# Shaping a minibinder against a DsrE family protein

The starting design is a 78-residue minibinder that rests mainly through its fourth helix on the helices and loops of its target, a DsrE family protein from Undibacterium. All structures and effects described here are computed from models of the interface, not measured.

Target sequence: MTKSLLLAGSLLLSGIASADSYVEPKITHATYGDVNIVVPVTSGDSSVWQLKLANIQNAMNAAQQFGGHLSVKVVNYGPGLELLAQKNNGIAKAVNDLRARGVQFLVCDQTLKRMNLDFHTLNGVSDTDVVPAGFLEVGWLQTQQYKVDPMN

Starting design: MESLSFSEIIERFEDGDLDEEEVYEALAELVEGEGLDFTVNAFLKEAERRYPEDADDEDELAFLRSVAIRFYFWYQEQ

Along binder helix 4, Glu58, Asp59 and Ala62 meet the target loop containing Lys87 and Asn88. The binder's Ser66, Ile69 and Arg70 gather around target Glu82, while its Tyr72 lies against target Arg114 and Met115, and its Phe73 against target Gly78, Pro79 and Thr111. This is the first working design, and it is replaced only when a variant is predicted to bind better.

## Round 1: N41D + E53D + R70K

Binder Asn41 hydrogen-bonds to target Asn116, Glu53 has no steady partner, and Arg70 forms a salt bridge with target Glu82. What do three conservative-looking substitutions do?

Result: Predicted affinity is far lower, and the binder cannot be placed reliably. No single substitution can be blamed.

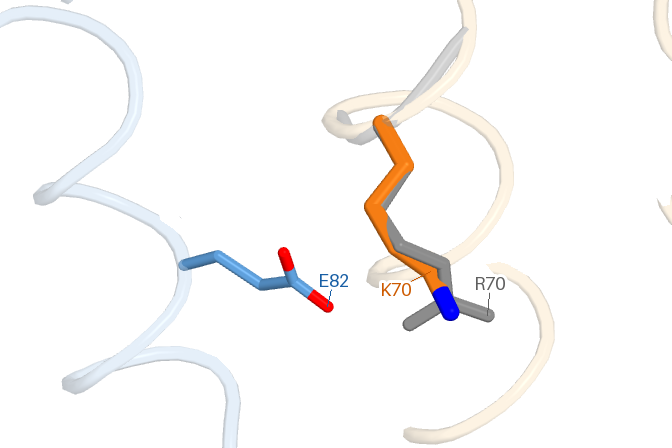
R70K is overlaid on the earlier pose near target Glu82, with the old side chain gray, the new one orange and target residues blue. Each close-up shows one of several predicted models, with close polar atoms joined by dashes; the text goes by what most predictions agree on, which may be fewer bonds.

## Round 2: N41K

Can lysine replace Asn41, which hydrogen-bonds from binder helix 3 to target Asn116?

Result: Predicted affinity is about the same, so the working design stays. Lys41 only grazes Asn116, suggesting that the hydrogen bond contributes little.

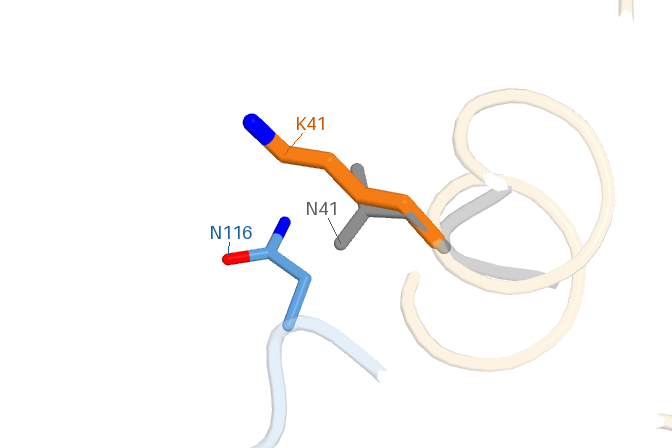
N41K is shown beside target Asn116.

## Round 3: L44F + R65L + F73M

Binder Leu44 brushes target Leu117, Arg65 rests on target Thr121 near the like-charged Lys87, and Phe73 covers target Gly78, Pro79 and Thr111. How do these nonpolar replacements fare?

Result: They are predicted to impair binding severely. No dependable pose emerges, so the cause is uncertain, though losing the ring at position 73 may contribute.

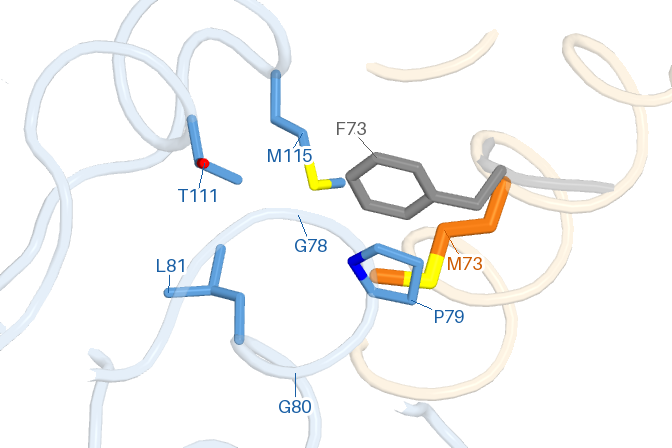
F73M is overlaid on the earlier pose near target Gly78, Pro79, Thr111 and Met115.

## Round 4: E34R + E58P + Y75R

Of these binder residues, only Glu58 has a steady contact, a salt bridge to target Lys87. What follows from a proline there and two arginines elsewhere?

Result: The variant is predicted to bind worse, and its placement is uncertain. Proline removes the bridging charge and may disturb helix 4, but the arginines could also matter.

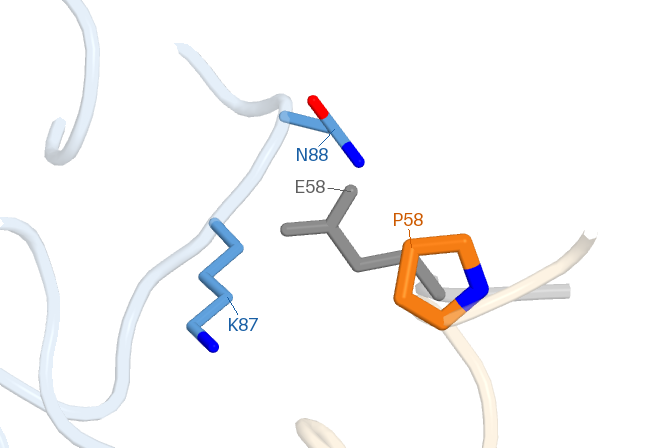
E58P is shown with target Lys87 and Asn88.

## Round 5: I69L + R70K + Y72M

Binder Ile69 touches target Glu82 and Met115, Arg70 pairs with the same glutamate, and Tyr72 lies on target Arg114 and Met115. Can this cluster be reshaped?

Result: Predicted affinity decreases sharply, with no trustworthy pose. Since charge is preserved, altered side-chain shape is a plausible cause.

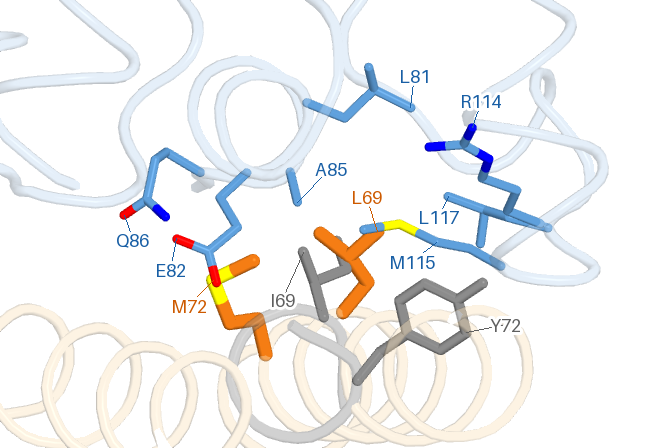
I69L and Y72M appear with target Glu82, Arg114 and Met115.

## Round 6: F73I

Binder Phe73 lies over target Gly78, Pro79 and Thr111. Does isoleucine suit that patch?

Result: This substitution alone is predicted to destabilize the complex greatly, leaving no reliable pose. Glycine and proline offer a surface that a flat ring probably covers better than a short, branched chain.

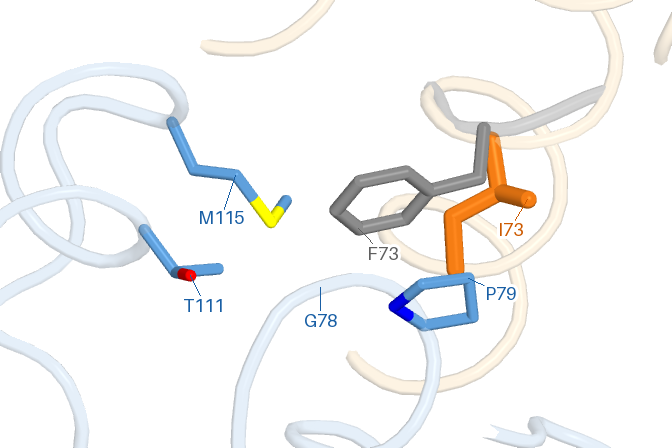
F73I is overlaid on the earlier pose beside target Gly78, Pro79 and Thr111.

## Round 7: F73W

What if binder Phe73, on that same glycine and proline patch, becomes a larger aromatic residue?

Result: Predicted affinity is lower, though the loss is smaller than with isoleucine. The pose is again uncertain. Aromatic character may help, but phenylalanine seems to be the better size.

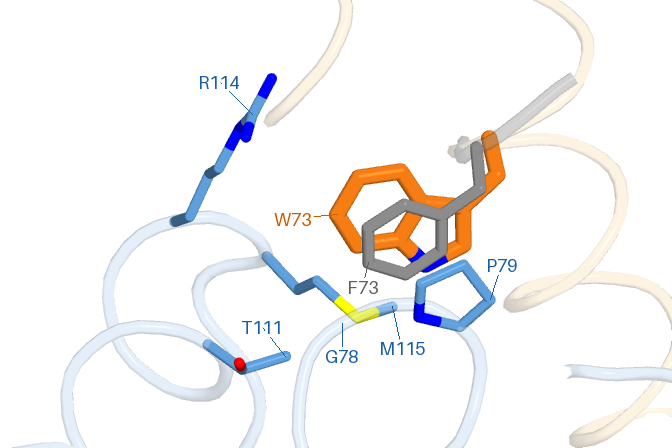
F73W is shown with target Gly78, Pro79, Thr111 and Met115.

## Round 8: D59L + R65Q + I69V

Binder Asp59 hydrogen-bonds to target Asn88, Arg65 leans on target Thr121, and Ile69 meets target Glu82 and Met115. What happens when two charges go and the isoleucine shrinks?

Result: The design is predicted to bind far worse and has no dependable pose. A lost hydrogen bond or thinner packing could be responsible.

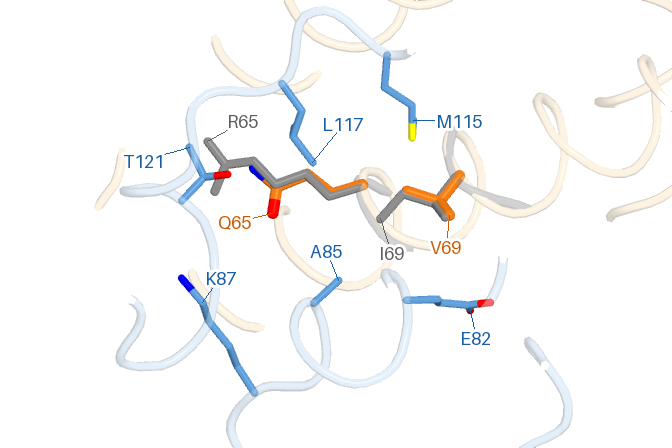
I69V and R65Q are overlaid on the earlier pose near target Glu82, Lys87, Met115 and Thr121.

## Round 9: D37E + N41K + D59T

Binder Asp37 skims target Arg114, while Asn41 and Asp59 hydrogen-bond to target Asn116 and Asn88, respectively. How does this polar combination fare?

Result: It is predicted to improve binding, and all three substitutions enter the working design. Thr59 keeps the hydrogen bond to Asn88, while Glu37 and Lys41 touch their partners only lightly. Binder Glu53 gains a salt bridge to target Lys87, which may help, but no substitution can take sole credit.

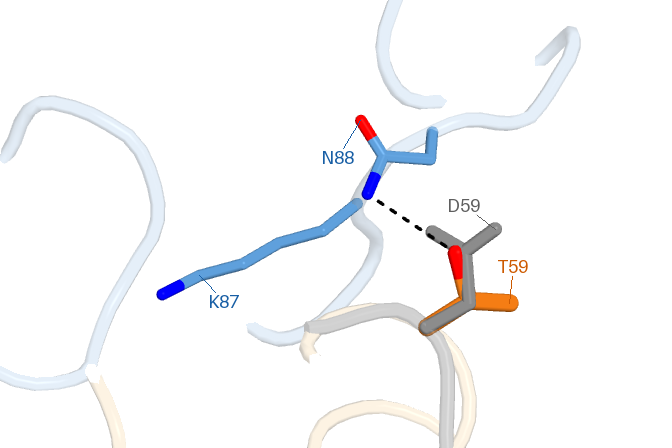
D59T is shown with target Lys87 and Asn88.

## Round 10: A62W

Binder Ala62 touches only target Lys87. What does a much bulkier side chain do here?

Result: Predicted affinity increases, and A62W is carried forward. Trp62 spreads across target Ala85, Lys87, Thr121, Leu122 and Asn123, probably filling surface that a methyl group cannot reach.

Other contacts adjust. Binder Glu37 settles against target Asn116, Tyr72 hydrogen-bonds to the backbone of target Arg114, and Phe73 reaches target Met115. Target Lys87 loses its bridge to binder Glu53 and its packing with binder Glu58, but is no longer close to the positive charge of binder Arg65.

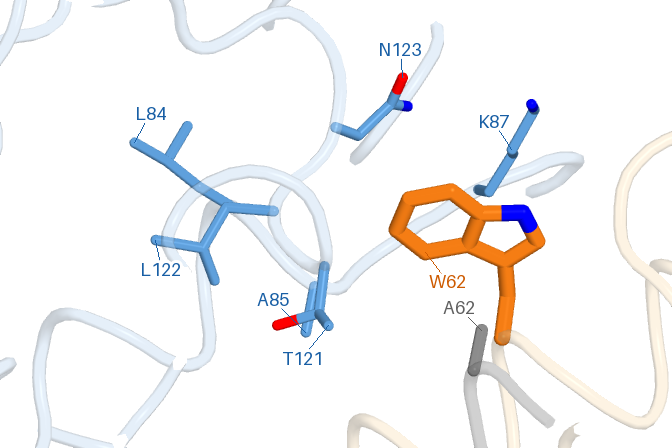
A62W is shown among target Ala85, Lys87, Thr121, Leu122 and Asn123.

## Round 11: E20R

Glu20, on binder helix 2, has no steady target contact. Does reversing its charge matter?

Result: Predicted affinity is essentially unchanged, and the substitution is not kept. Arg20 just reaches target Glu82. Binder Ile69 adds contact with target Leu117, and Arg70 hydrogen-bonds to the backbone of target Gly44, without evident benefit.

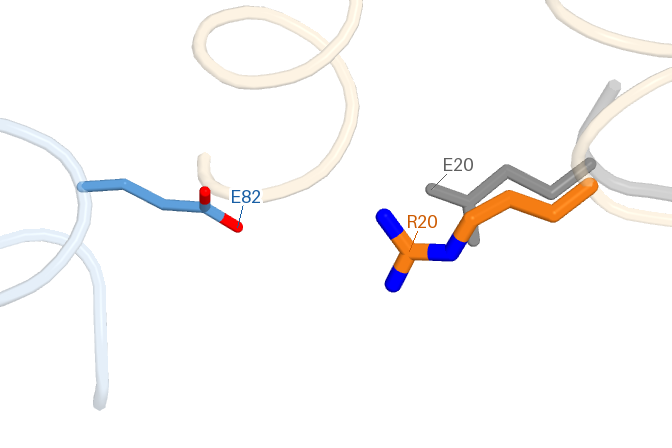
E20R is shown near target Glu82.

## Round 12: D17G + W62S + S66R

Binder Asp17 has no steady partner, Trp62 spans the target patch between Ala85 and Asn123, and Ser66 hydrogen-bonds to target Glu82 and Gln86. What if bulk moves from position 62 to 66 while position 17 becomes glycine?

Result: The changes are predicted to destabilize the complex greatly. The pose shifts, Ser62 only brushes target Ala85 and Lys87, and Arg66 rests on Ala85 without serine's hydrogen bonds. Binder Thr59 and Tyr72 lose their hydrogen bonds too. These losses probably outweigh the new packing of binder Lys41 and Ile69.

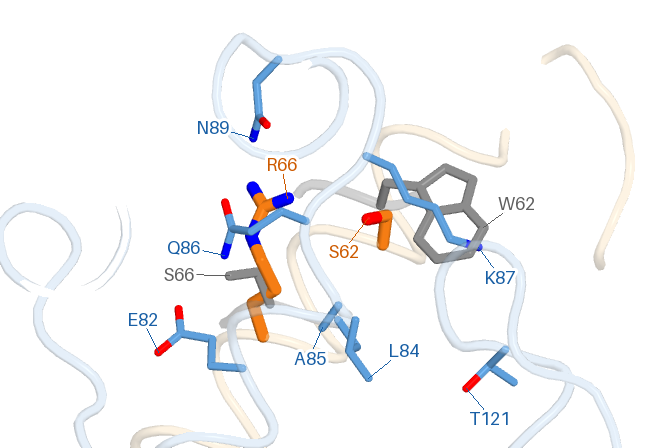
W62S and S66R appear with target Glu82, Ala85, Gln86 and Lys87.

## Round 13: I69K

Binder Ile69 sits against target Glu82 and Met115. Does a positive charge suit this spot?

Result: Predicted affinity is much lower, and no reliable pose is found. Despite the nearby glutamate, the position seems to need nonpolar packing, and burying a charge may be costly.

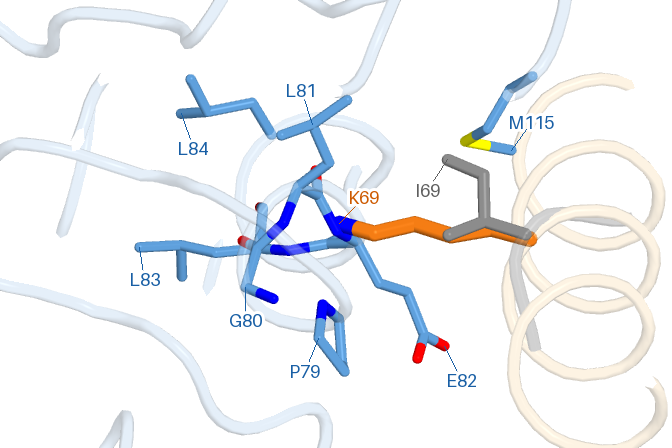
I69K is overlaid on the earlier pose near target Leu81, Glu82 and Met115.

## Round 14: W62S

Binder Trp62 covers target Ala85, Lys87 and Thr121 through Asn123. What does serine do there on its own?

Result: It is predicted to impair binding severely. Ser62 retains only the Lys87 contact, binder Thr59 loses its hydrogen bond, and binder Arg65 again lies near target Lys87. Binder Glu53 regains its salt bridge, which apparently cannot replace the ring's broad coverage.

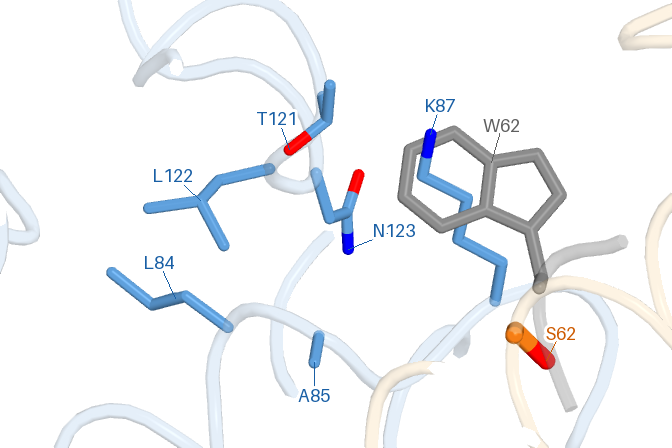
W62S is shown among target Ala85, Lys87, Thr121, Leu122 and Asn123.

## Round 15: R50Q + R70S + Q76E

Binder Arg50 and Gln76 have no steady contacts, while Arg70 forms a salt bridge with target Glu82. What comes of making the binder more negative?

Result: The variant is predicted to bind better and becomes the working design. Glu76 forms a salt bridge with target Arg114, and binder Ile69 extends to target Leu117. Ser70 scarcely meets Glu82, and Gln50 has no steady partner. The new bridge plausibly helps, though its effect is not isolated, and the old one appears dispensable in this combination.

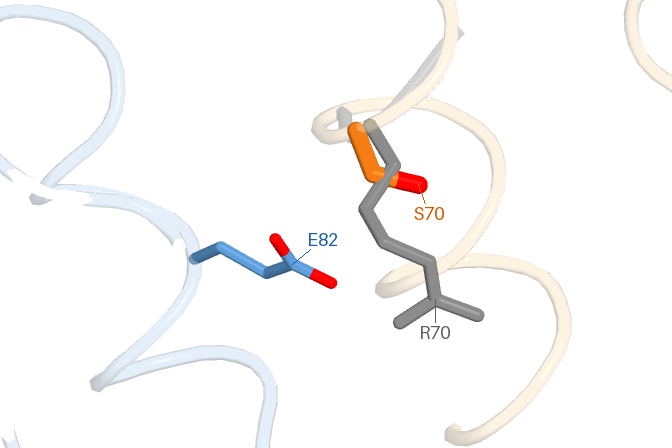
R70S is shown beside target Glu82.

## Round 16: R65A + I69G + E76R

Binder Arg65 touches target Thr121, Ile69 meets target Glu82, Met115 and Leu117, and Glu76 pairs with target Arg114. What do two truncations and a charge reversal do?

Result: Predicted affinity decreases steeply, and the pose is unresolved. Lost packing, a glycine-loosened helix and repulsion from Arg114 are all possible causes.

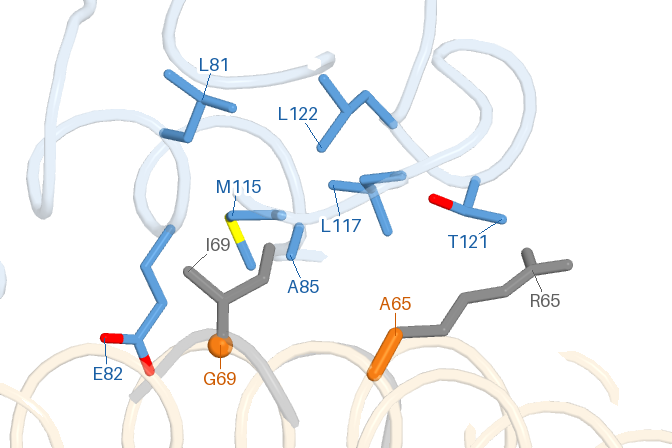
I69G and R65A are overlaid on the earlier pose near target Glu82, Met115, Leu117 and Thr121.

## Round 17: E48N + I69H + S70K

Binder Glu48 and Ser70 lightly touch target Thr121 and Glu82, respectively, while Ile69 nestles against target Glu82, Met115 and Leu117. How do these polar replacements fare?

Result: The variant is predicted to bind far worse, with no reliable placement. Histidine may fit poorly where isoleucine packed, but the other substitutions cannot be cleared, since every variant with Lys70 also fares badly.

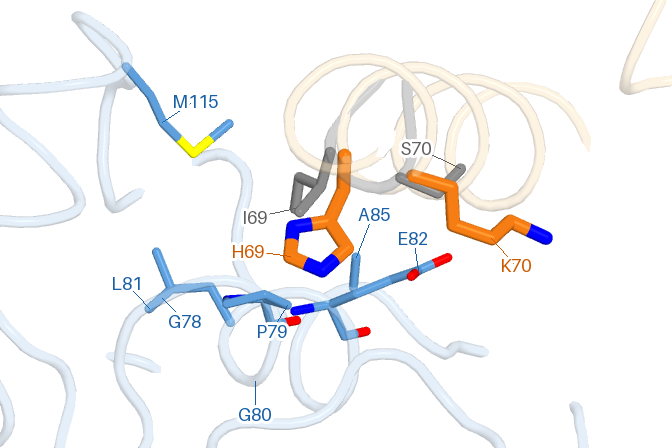
I69H and S70K are overlaid on the earlier pose near target Pro79, Glu82 and Met115.

## The best design

The best design comes from round 15 and carries D37E + N41K + R50Q + D59T + A62W + R70S + Q76E. It is predicted to bind far better than the start, with a confidently modelled interface.

Final design: MESLSFSEIIERFEDGDLDEEEVYEALAELVEGEGLEFTVKAFLKEAERQYPEDADDETELWFLRSVAISFYFWYEEQ

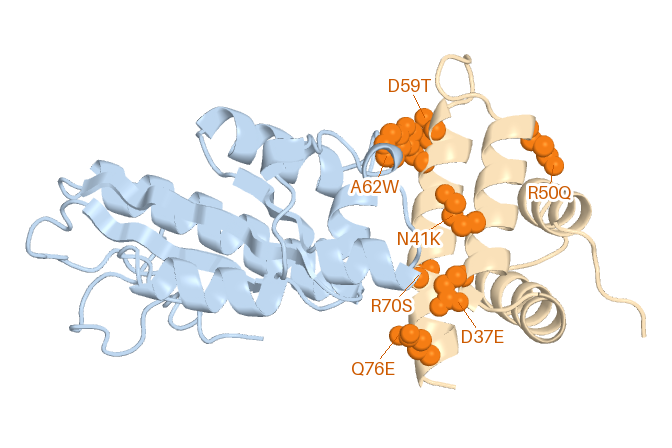
The final complex shows the target in pale blue and the binder in pale orange, with side chains that differ from the start as orange spheres.

## What this target wants from a binder

The predictions favor an interface carried by binder helix 4. Single substitutions give the clearest evidence: tryptophan at 62 to span target Ala85, Lys87 and Thr121 through Asn123, phenylalanine at 73 over target Gly78 and Pro79, and isoleucine rather than lysine at 69 against target Met115.

Around these, the favored design uses acidic residues at 58 and 76 to pair with target Lys87 and Arg114. Small hydroxyl side chains supply hydrogen bonds, from Thr59 to target Asn88 and from Ser66 to target Glu82 and Gln86. Binder Tyr72 lies on target Arg114 and Met115, and Arg65 on target Thr121. These roles are less certain because the positions change only in combinations.

The predictions argue against shrinking position 62, resizing the ring at 73 or placing a positive charge at 69. More tentatively, they discourage proline or glycine in helix 4 and lysine at 70.